Antibody variants against Caulobacter ParE

A lone tryptophan sits in the C-terminal loop of the target, the Caulobacter plasmid stabilization protein ParE. The site it belongs to is rich in arginine, with acidic and aliphatic residues mixed in. All structures and effects here come from computational prediction, and none is measured.

Target sequence: MGFRLSRKADEDIIRLYVEGAGQFGEAQAERYYADLRRTLSVLAAYPFAAREHTELRPPVRIHPFRSHIIVYVVDGEDILILRVRHALEDWQRDPR

Starting antibody Fv: VH: QITLKESGPTLVKPTQTLTLTCTVSGFSLTESAIHWIRQPPGKALEWLGVILLKGKTKYNAAFMSRLTITKDNSKNQVVLTMNNMDPVDTATYYCARQVLGDRALDYWGQGTLVTVSS VL: DIQMTQSPSSLSASVGDRVTITCKASQDIYDDLAWYQQKPGKAPKLLIYDADPRHTGVPDRFSGSGYGTDFTFTISSLQPEDIATYFCQQSYSSSFTFGQGTKLEIK

Structure prediction before any mutation:
């Protein structure tokens, strides 16, 4: 059981890295990225650990990861990562 | 199933304070952010502000000096307070939800028209 | 604040026509763009989120595309019930902004 990234998830991860490197430096962005990859591998191993959010349509599974959320579905033997987005409470682009 | 409904006065005099209540059903305010948006007659939508899951607020800079958004999770209510109303503030006021994740404003209330005149 | 410039401001088309509306952001907003339909006297309804996915229940004739600053909304075959005003909206900033709207009429 592994994971696949949607095109939007790929774009999200690039955005996450670029924004993190600009705000906190490359070393911290690299650590954050490494931790994200580790988390994705764990979700692939335990695809049903996160509950299904039926309040969204279509339903998805959401796993928190630090200031982000990982949005995914189970797709056959793999998980498909749909998005990696900022959590609503952590809008880093607009700190006020 | 999922509903939002705005309630409050429909006529306000200039300088008075507007208080509107958004009552939600079918979801929890601990799971969704609630936005306030207004639309003057015949004009574009204007975003006013948001109250996030844990109560943090963000406001449109044009209104932030006279705008307050609060909520009571147990009553399923979000309250907009806007001070010093003026005739240019005449608009339909909406509340709308944003769910955690990748969705925009997926459910809106029907709106309430607030007229500001002498 | 991020300005959303929408065009055209109005247009008239026949049933069955392909309709295209554009939206331009004043800065890079990646794919943090939504499209709404608003019929007279009604609240807006979400059609497209994150630039291209359709909200549940939205017919296939509605589509969105774009990334960065330039976004397009298309109705592939206009239906009579599509008479409405259409708005784009950015959610990249916590201070949301909307386009001015495009009023769509049927000839």
């Amino acid at each position: 059981m592994g994971f696949r990234l949607s095109r939007k998830a790929d774009e999200d991860i690039i955005r996450l890295y670029v924004e993190g490197a600009g705000q906190f430096g490359e070393a911290q962005a690299e650590r954050y990225y490494a931790d994200l990859r580790r988390t994705l591998s764990v979700l692939a191993a335990y695809p049903f650990a996160a509950r299904e959010h039926t309040e969204l349509r279509p339903p998805v599974r959401i796993h928190p990861f630090r200031s982000h959320i990982i949005v995914y579905v189970v797709d056959g033997e793999d998980i498909l990562i749909l998005r990696v987005r900022h959590a609503l409470e952590d809008w880093q682009r607009d700190p006020r | 199933q999922i509903t939002l409904k705005e309630s409050g006065p429909t006529l306000v005099k200039p300088t008075q304070t507007l208080t509107l209540t958004c009552t939600v059903s079918g979801f929890s305010l601990t799971e969704s952010a609630i936005h306030w948006i207004r639309q003057p007659p015949g004009k574009a939508l204007e975003w006013l502000g948001v109250i996030l899951l844990k109560g943090k607020t963000k406001y449109n800079a044009a209104f932030m000096s006279r705008l307050t958004i609060t909520k009571d999770n147990s009553k399923n209510q979000v309250v907009l307070t806007m001070n010093n109303m003026d005739p240019v503030d005449t608009a339909t006021y909406y509340c709308a939800r944003q769910v955690l994740g990748d969705r925009a404003l997926d459910y809106w209330g029907q709106g309430t028209l607030v007229t500001v005149s002498s | 604040d991020i300005q959303m410039t929408q065009s055209p401001s109005s247009l008239s088309a026949s049933v069955g026509d392909r309709v295209t509306i554009t939206c331009k952001a004043s800065q890079d907003i990646y794919d943090d763009l939504a499209w709404y339909q608003q019929k007279p006297g009604k609240a807006p309804k979400l059609l497209i989120y994150d630039a291209d996915p359709r909200h549940t229940g939205v017919p296939d004739r509605f589509s969105g595309s774009g990334y960065g600053t330039d976004f397009t909304f298309t109705i592939s075959s206009l239906q009579p019930e599509d008479i409405a005003t259409y708005f784009c909206q950015q959610s990249y900033s916590s201070s949301f902004t909307f386009g001015q709207g495009t009023k769509l009429e049927i000839k």

Numbering is sequential along each chain, and residues without a heavy-chain or light-chain label belong to ParE. Each variant is compared with the working design, the best so far.

Light-chain P53D replaces a CDR-L2 proline that rests against the helical residue Lys8. The variant is predicted to bind more tightly and becomes the working design. The aspartate forms a salt bridge with Lys8, which gives up its bridge to light-chain Asp31. An acid probably complements this lysine better than proline does.

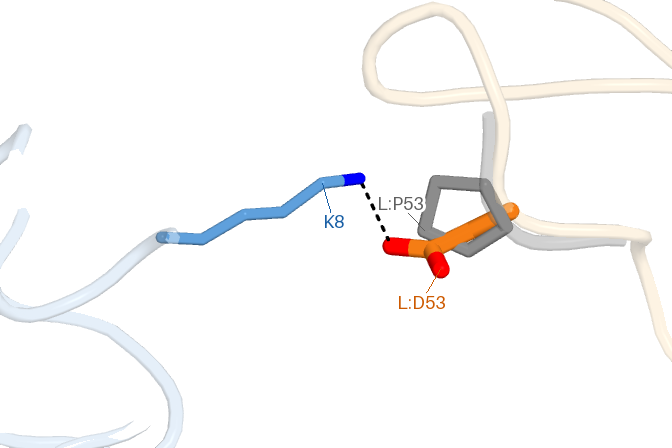
Light-chain P53D beside target Lys8, with the old side chain gray, the new one orange and the target residue blue. In every panel, a dashed line is a polar contact in that particular model; the text follows the consensus of the predictions, so the two can differ.

Light-chain Y92F and S93N change a CDR-L3 tyrosine touching Arg15 and a serine with no steady partner. The predicted effect is negative, and neither stays. The phenylalanine lies against Arg93, while the asparagine reaches Asp94 and Pro95. Losing the Arg15 contact may matter, but the swaps cannot be separated.

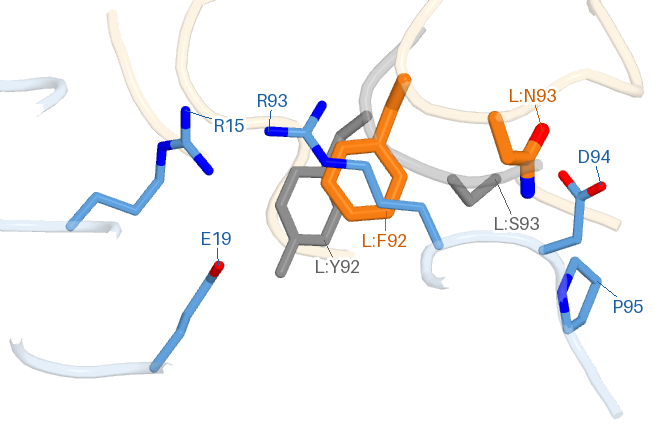
Light-chain Y92F and S93N with target Arg15, Glu19, Arg93, Asp94 and Pro95.

Heavy-chain D102G removes a CDR-H3 side chain that grazes Leu88, and light-chain D53R replaces the acid paired with Lys8. Together they are predicted to impair binding and are dropped. The glycine has no lasting contact. The arginine touches Lys8 but sits near Arg7, so trading attraction for repulsion is a plausible cause.

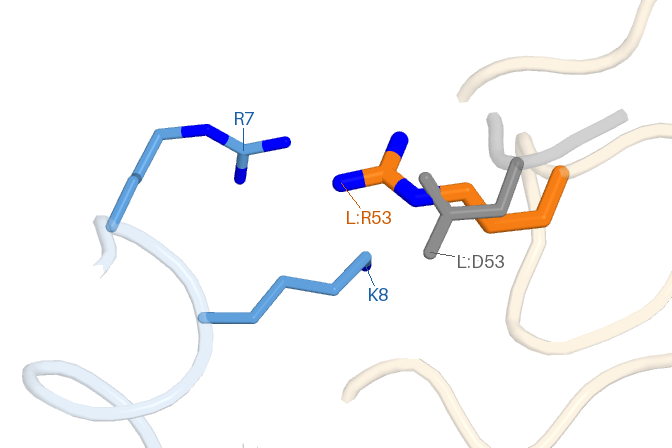
Light-chain D53R with target Arg7 and Lys8.

Heavy-chain L100Q and D102I alter a CDR-H3 leucine lying against Ile69 and Leu88, and the aspartate that grazes Leu88. The pair is computed to be favorable, and both carry forward. The glutamine keeps contact with Leu88 and hydrogen-bonds to its backbone, the isoleucine meets Leu56, and heavy-chain Ala33 and Leu52 close in on Leu88. Better coverage of the two target leucines may explain the gain.

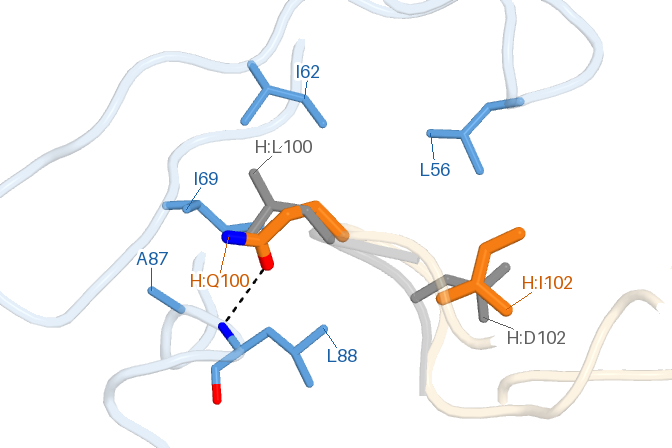
Heavy-chain L100Q and D102I with target Leu56, Ile62, Ile69 and Leu88.

Heavy-chain L53I and Q100I replace a CDR-H2 leucine touching Leu88 and Glu89, and the glutamine bonded to Leu88. Predicted binding is about the same, so the working design stands. Heavy-chain Ile53 retains a backbone hydrogen bond to Glu89, while heavy-chain Ile100 moves to Ile62 and Ile69. Its nonpolar contacts perhaps offset the lost bond to Leu88.

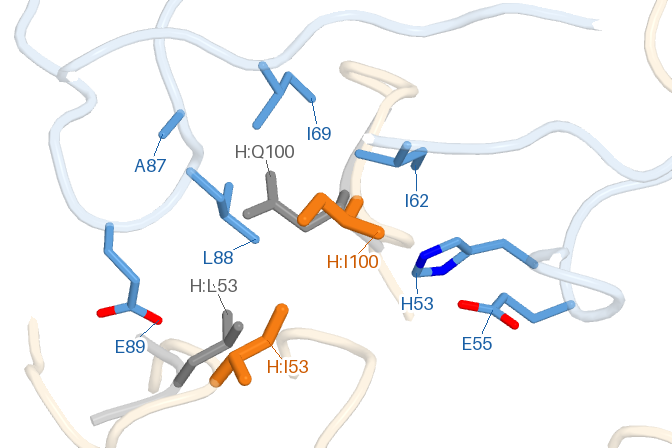
Heavy-chain L53I and Q100I with target Ile62, Ile69, Leu88 and Glu89.

Light-chain Y30F and S95A take the hydroxyls from a CDR-L1 tyrosine against Arg15 and a CDR-L3 serine without a regular contact. The predicted effect is neutral, and neither is adopted. The ring still meets Arg15 and the alanine touches Pro95, suggesting that these hydroxyls contribute little here.

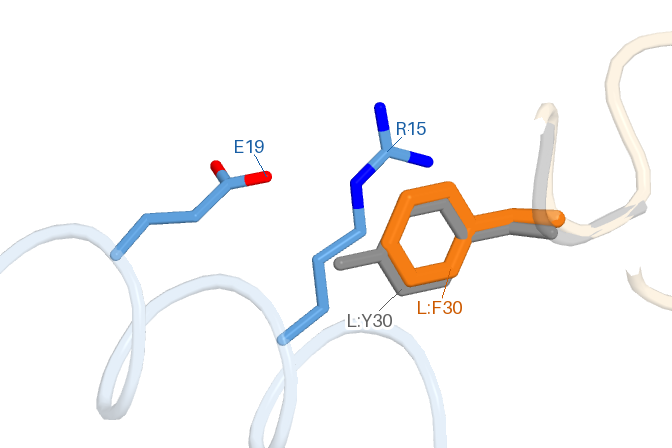
Light-chain Y30F with target Arg15 and Glu19.

Light-chain S93G removes a CDR-L3 side chain that brushes Trp91 and Arg96. Computed binding hardly changes, and the serine stays. The glycine skims Trp91 and Arg93, and light-chain Ser94 loses its Trp91 contact. The removed side chain appears to matter little.

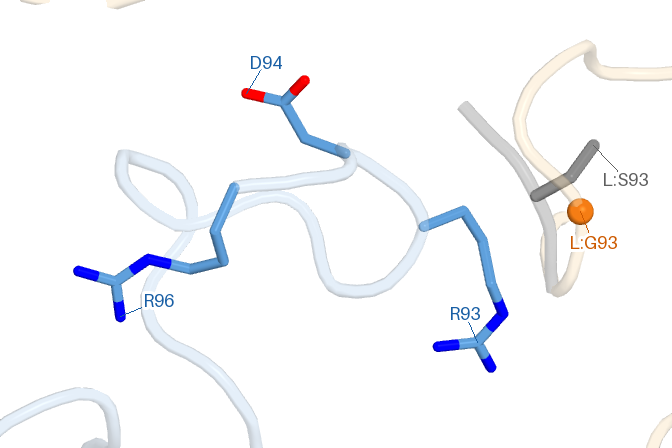
Light-chain S93G with target Arg93, Asp94 and Arg96.

In CDR-H3, heavy-chain V99N and D106Y change a valine against Glu55 and an aspartate with no stable target contact. This variant is predicted to bind more weakly and is set aside. The asparagine meets Leu56, the tyrosine finds no partner, and Leu88 loses its contact with heavy-chain Ala33 and its hydrogen bond with heavy-chain Gln100. Either swap could be shifting the loop.

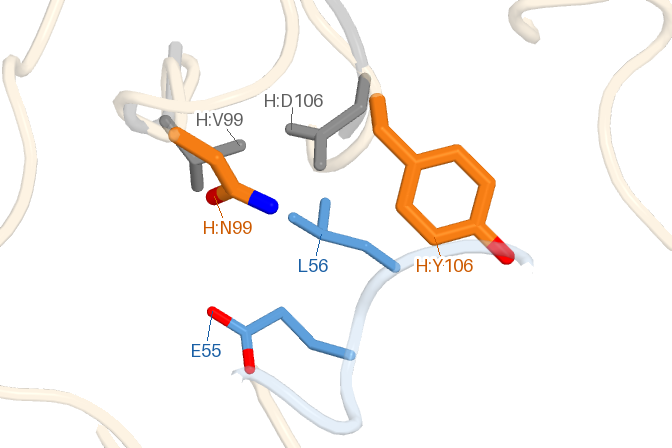
Heavy-chain V99N and D106Y with target Glu55 and Leu56.

Heavy-chain K56Y replaces a CDR-H2 lysine that only just reaches Glu89. The predicted effect is strongly negative, and the lysine is retained. The variant cannot be placed reliably on the target. Lost charge attraction or added bulk might contribute, but so faint a contact does not explain so large a loss.

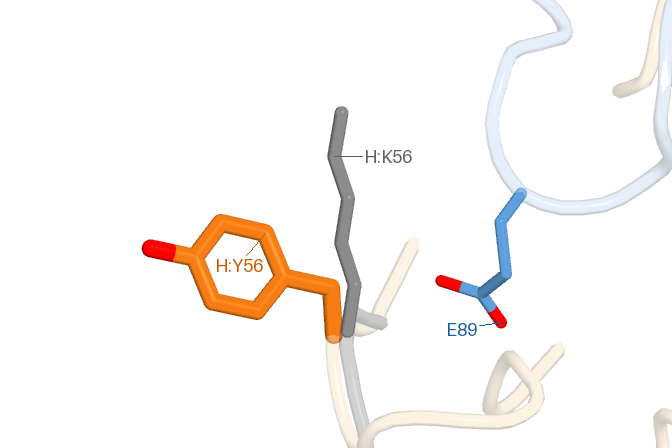
Heavy-chain K56Y laid onto the earlier design's pose, with target Glu89.

Light-chain Y30K puts lysine in place of the ring against Arg15. Predicted binding stays level, and the swap is not kept. The lysine also lies along Arg15. Light-chain Asp32 loses its salt bridge to that arginine while heavy-chain Lys58 gains one to Asp94, changes that may cancel.

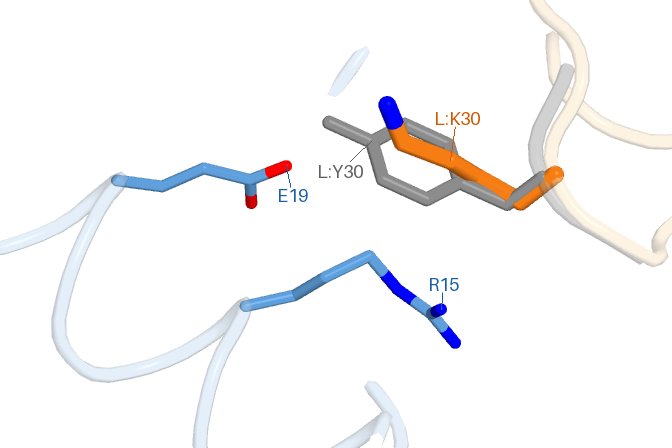
Light-chain Y30K with target Arg15 and Glu19.

Light-chain D50K reverses the charge of a CDR-L2 aspartate that bridges Arg83 and Arg85 and makes a backbone hydrogen bond with Lys8. It is computed to be highly unfavorable and is discarded. No trustworthy arrangement of the complex emerges. A lysine facing these two strand arginines would presumably turn both salt bridges into repulsion.

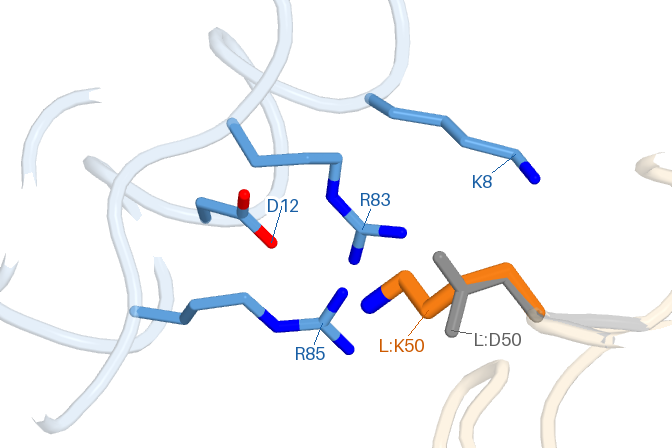
Light-chain D50K laid onto the earlier design's pose, with target Lys8, Asp12, Arg83 and Arg85.

Light-chain S91T adds a methyl group to a CDR-L3 serine at the fringe of Trp91. There is essentially no predicted effect, so the serine remains. The threonine touches Trp91 just as faintly, and its methyl seems to find nothing useful.

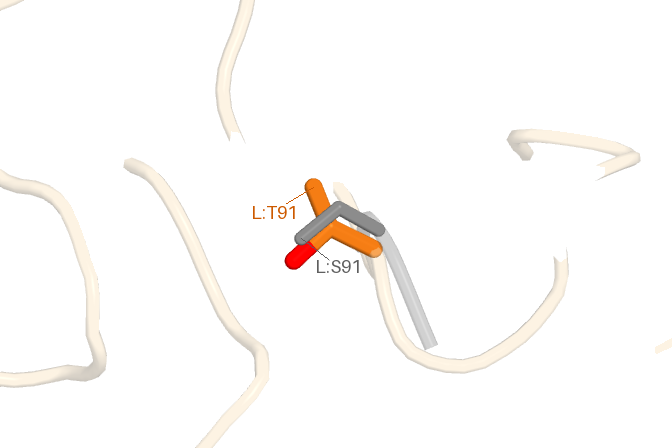
Light-chain S91T, with no target residue close enough to draw.

Heavy-chain G101T adds a side chain where CDR-H3 grazes Ile69 and Arg85, while light-chain Y92A removes a ring lying against Arg15 and Arg93. The combination is predicted to improve binding, and both join the working design. The threonine settles against Ile62 and Val71 and makes a backbone hydrogen bond with Arg85. The alanine keeps only marginal contacts, but light-chain Asp28 gains a backbone hydrogen bond to Arg93 and heavy-chain Lys58 pairs with Asp94. Filling the nonpolar strand surface may outweigh the contacts lost by heavy-chain Ala33, Gln100 and Ile102, though neither swap is tested alone.

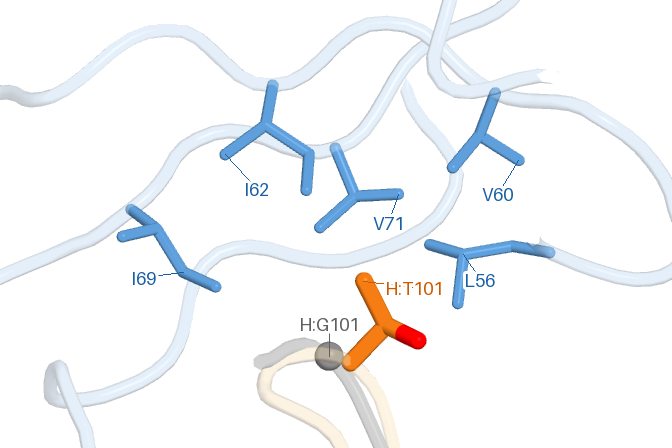
Heavy-chain G101T with target Leu56, Val60, Ile62, Ile69 and Val71.

Heavy-chain Q98S shortens a CDR-H3 glutamine touching Leu88 and Trp91, and light-chain D32Y replaces a CDR-L1 acid bridging Arg15 and Arg85. Weaker binding is predicted, and both are left behind. Each new residue makes only glancing contacts, and heavy-chain Thr101 loses its bond to Arg85. Lost packing and lost salt bridges could both contribute.

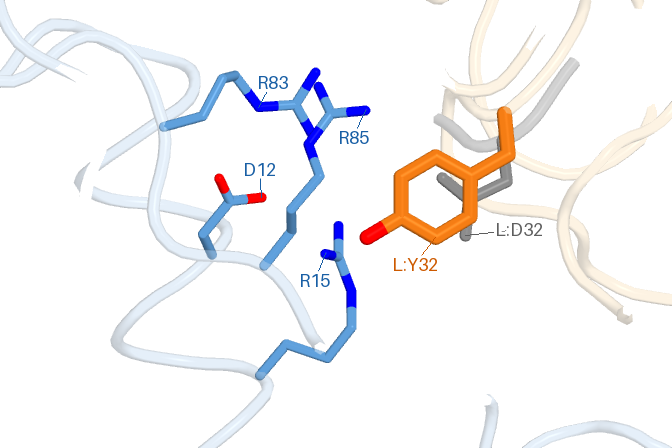
Light-chain D32Y with target Asp12, Arg15, Arg83 and Arg85.

Heavy-chain K54H changes a CDR-H2 lysine that meets Glu89 through packing and a backbone hydrogen bond. With it, light-chain Y30D replaces the tyrosine that touches Arg15 and now bonds to Glu19. The pair is computed to be unfavorable and is not adopted. The aspartate bridges Arg15 and Arg93 but sits near the like charge of Glu19. The histidine scarcely reaches Glu89, and heavy-chain Leu53 also loses its bond there. These costs may exceed the value of the new bridges.

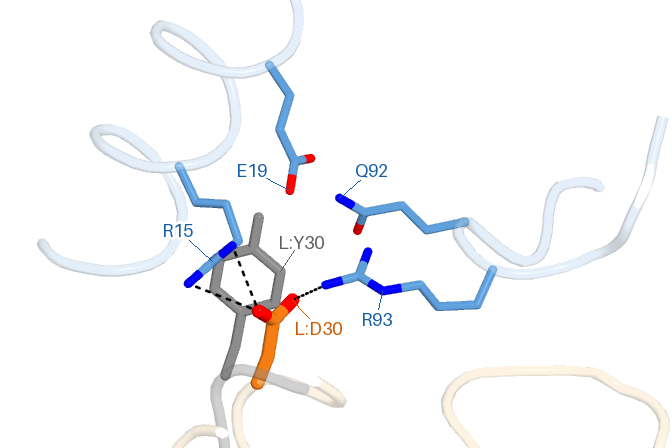
Light-chain Y30D with target Arg15, Glu19, Gln92 and Arg93.

Heavy-chain T101F enlarges the threonine on Ile62 and Val71, and light-chain S94W enlarges a CDR-L3 serine that touches Trp91 and hydrogen-bonds to Asp94. The swaps are predicted to impair binding, leaving the working design unchanged. The phenylalanine keeps the backbone bond to Arg85 and spreads over His53, Glu55, Leu56, Val60 and Ile62. The tryptophan touches Trp91 and Asp94 without the hydrogen bond. Crowding is possible, but the contacts give no clear explanation.

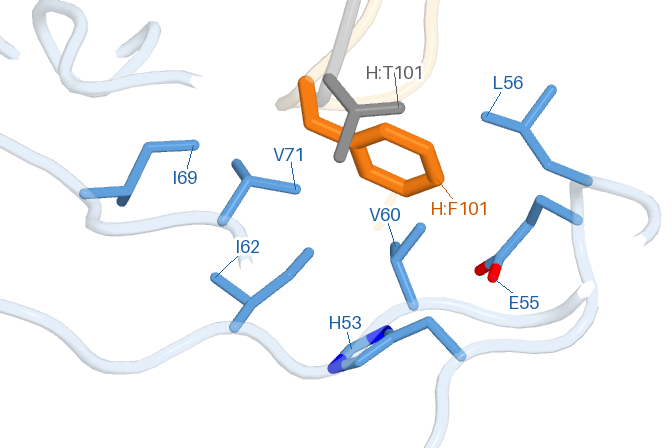
Heavy-chain T101F with target His53, Glu55, Leu56, Val60, Ile62 and Val71.

Light-chain D31K reverses a CDR-L1 charge that pairs with Arg83 but lies close to Glu11 and Asp12. The variant is predicted to bind far more weakly, and the aspartate stays. The lysine sits near Arg7 and Lys8, the Arg83 bridge is gone, and hydrogen bonds to Lys8, Glu19 and His86 disappear elsewhere. Positive charge seems to dominate this patch despite its acids.

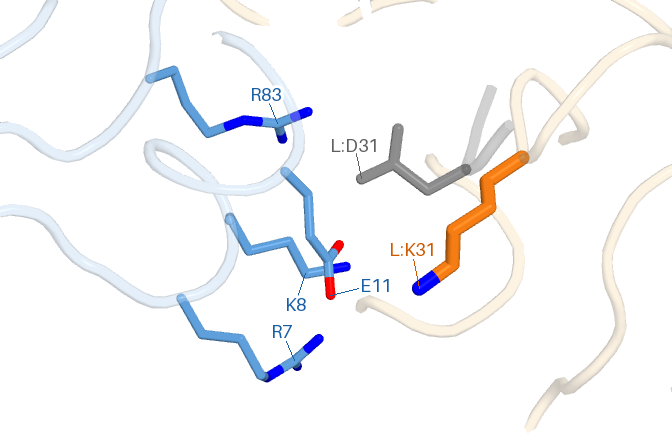
Light-chain D31K with target Arg7, Lys8, Glu11 and Arg83.

Heavy-chain L52I changes a CDR-H2 leucine against Leu88 and Glu89, and light-chain S94V replaces the serine at Trp91 and Asp94. Predicted binding is much as before, and neither is taken up. The isoleucine keeps Glu89 and the valine keeps Trp91. Asp94 loses its hydrogen bond and its bridge to heavy-chain Lys58, suggesting that both are dispensable.

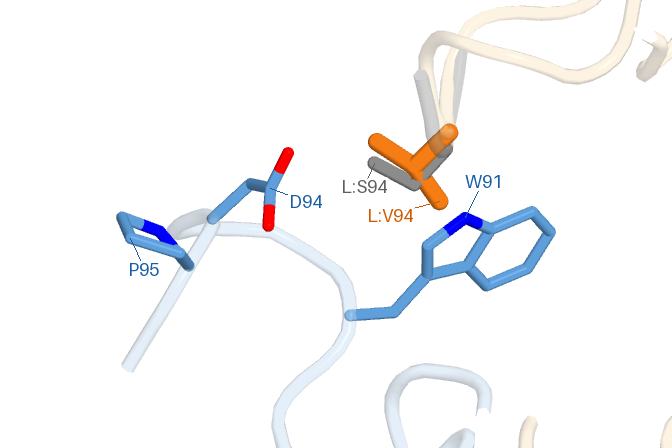
Light-chain S94V with target Trp91, Asp94 and Pro95.

The best design overall carries heavy-chain L100Q, G101T and D102I with light-chain P53D and Y92A. It is predicted to bind far more tightly than the start, and its interface is modelled with confidence.

Final design: VH: QITLKESGPTLVKPTQTLTLTCTVSGFSLTESAIHWIRQPPGKALEWLGVILLKGKTKYNAAFMSRLTITKDNSKNQVVLTMNNMDPVDTATYYCARQVQTIRALDYWGQGTLVTVSS VL: DIQMTQSPSSLSASVGDRVTITCKASQDIYDDLAWYQQKPGKAPKLLIYDADDRHTGVPDRFSGSGYGTDFTFTISSLQPEDIATYFCQQSASSSFTFGQGTKLEIK

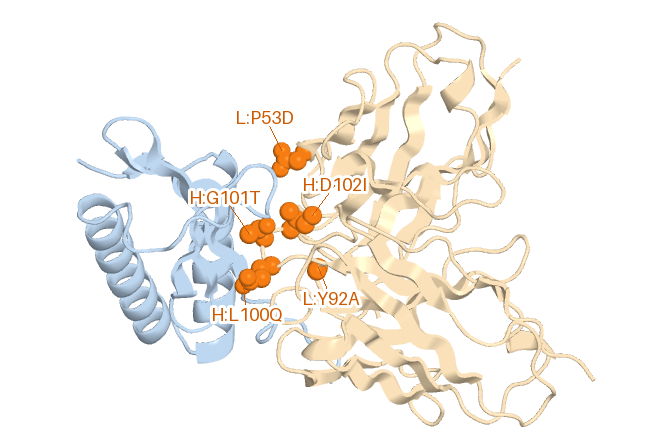
The final complex, with ParE pale blue, the antibody pale orange and side chains that differ from the start as orange spheres.

Against ParE, the predictions favor an acidic light-chain surface, with aspartates at 31, 32, 50, 52 and 53 facing Arg7, Lys8, Arg15, Arg83 and Arg85. They also favor moderate-sized CDR-H3 side chains over the nonpolar surface: heavy-chain Thr101 on Ile62 and Val71, heavy-chain Val99 on Leu56, and heavy-chain Gln98 on Leu88 and Trp91, although that evidence comes from paired swaps. Near Glu89, they favor keeping heavy-chain Lys54 and Lys56 and the CDR-H2 backbone hydrogen bonds. Light-chain positions 30, 91, 93, 94 and 95 tolerate some substitutions without predicted gain. The changes to avoid are positive charge in the acidic light-chain cluster, tyrosine at heavy-chain 56, and large aromatics placed together at heavy-chain 101 and light-chain 94.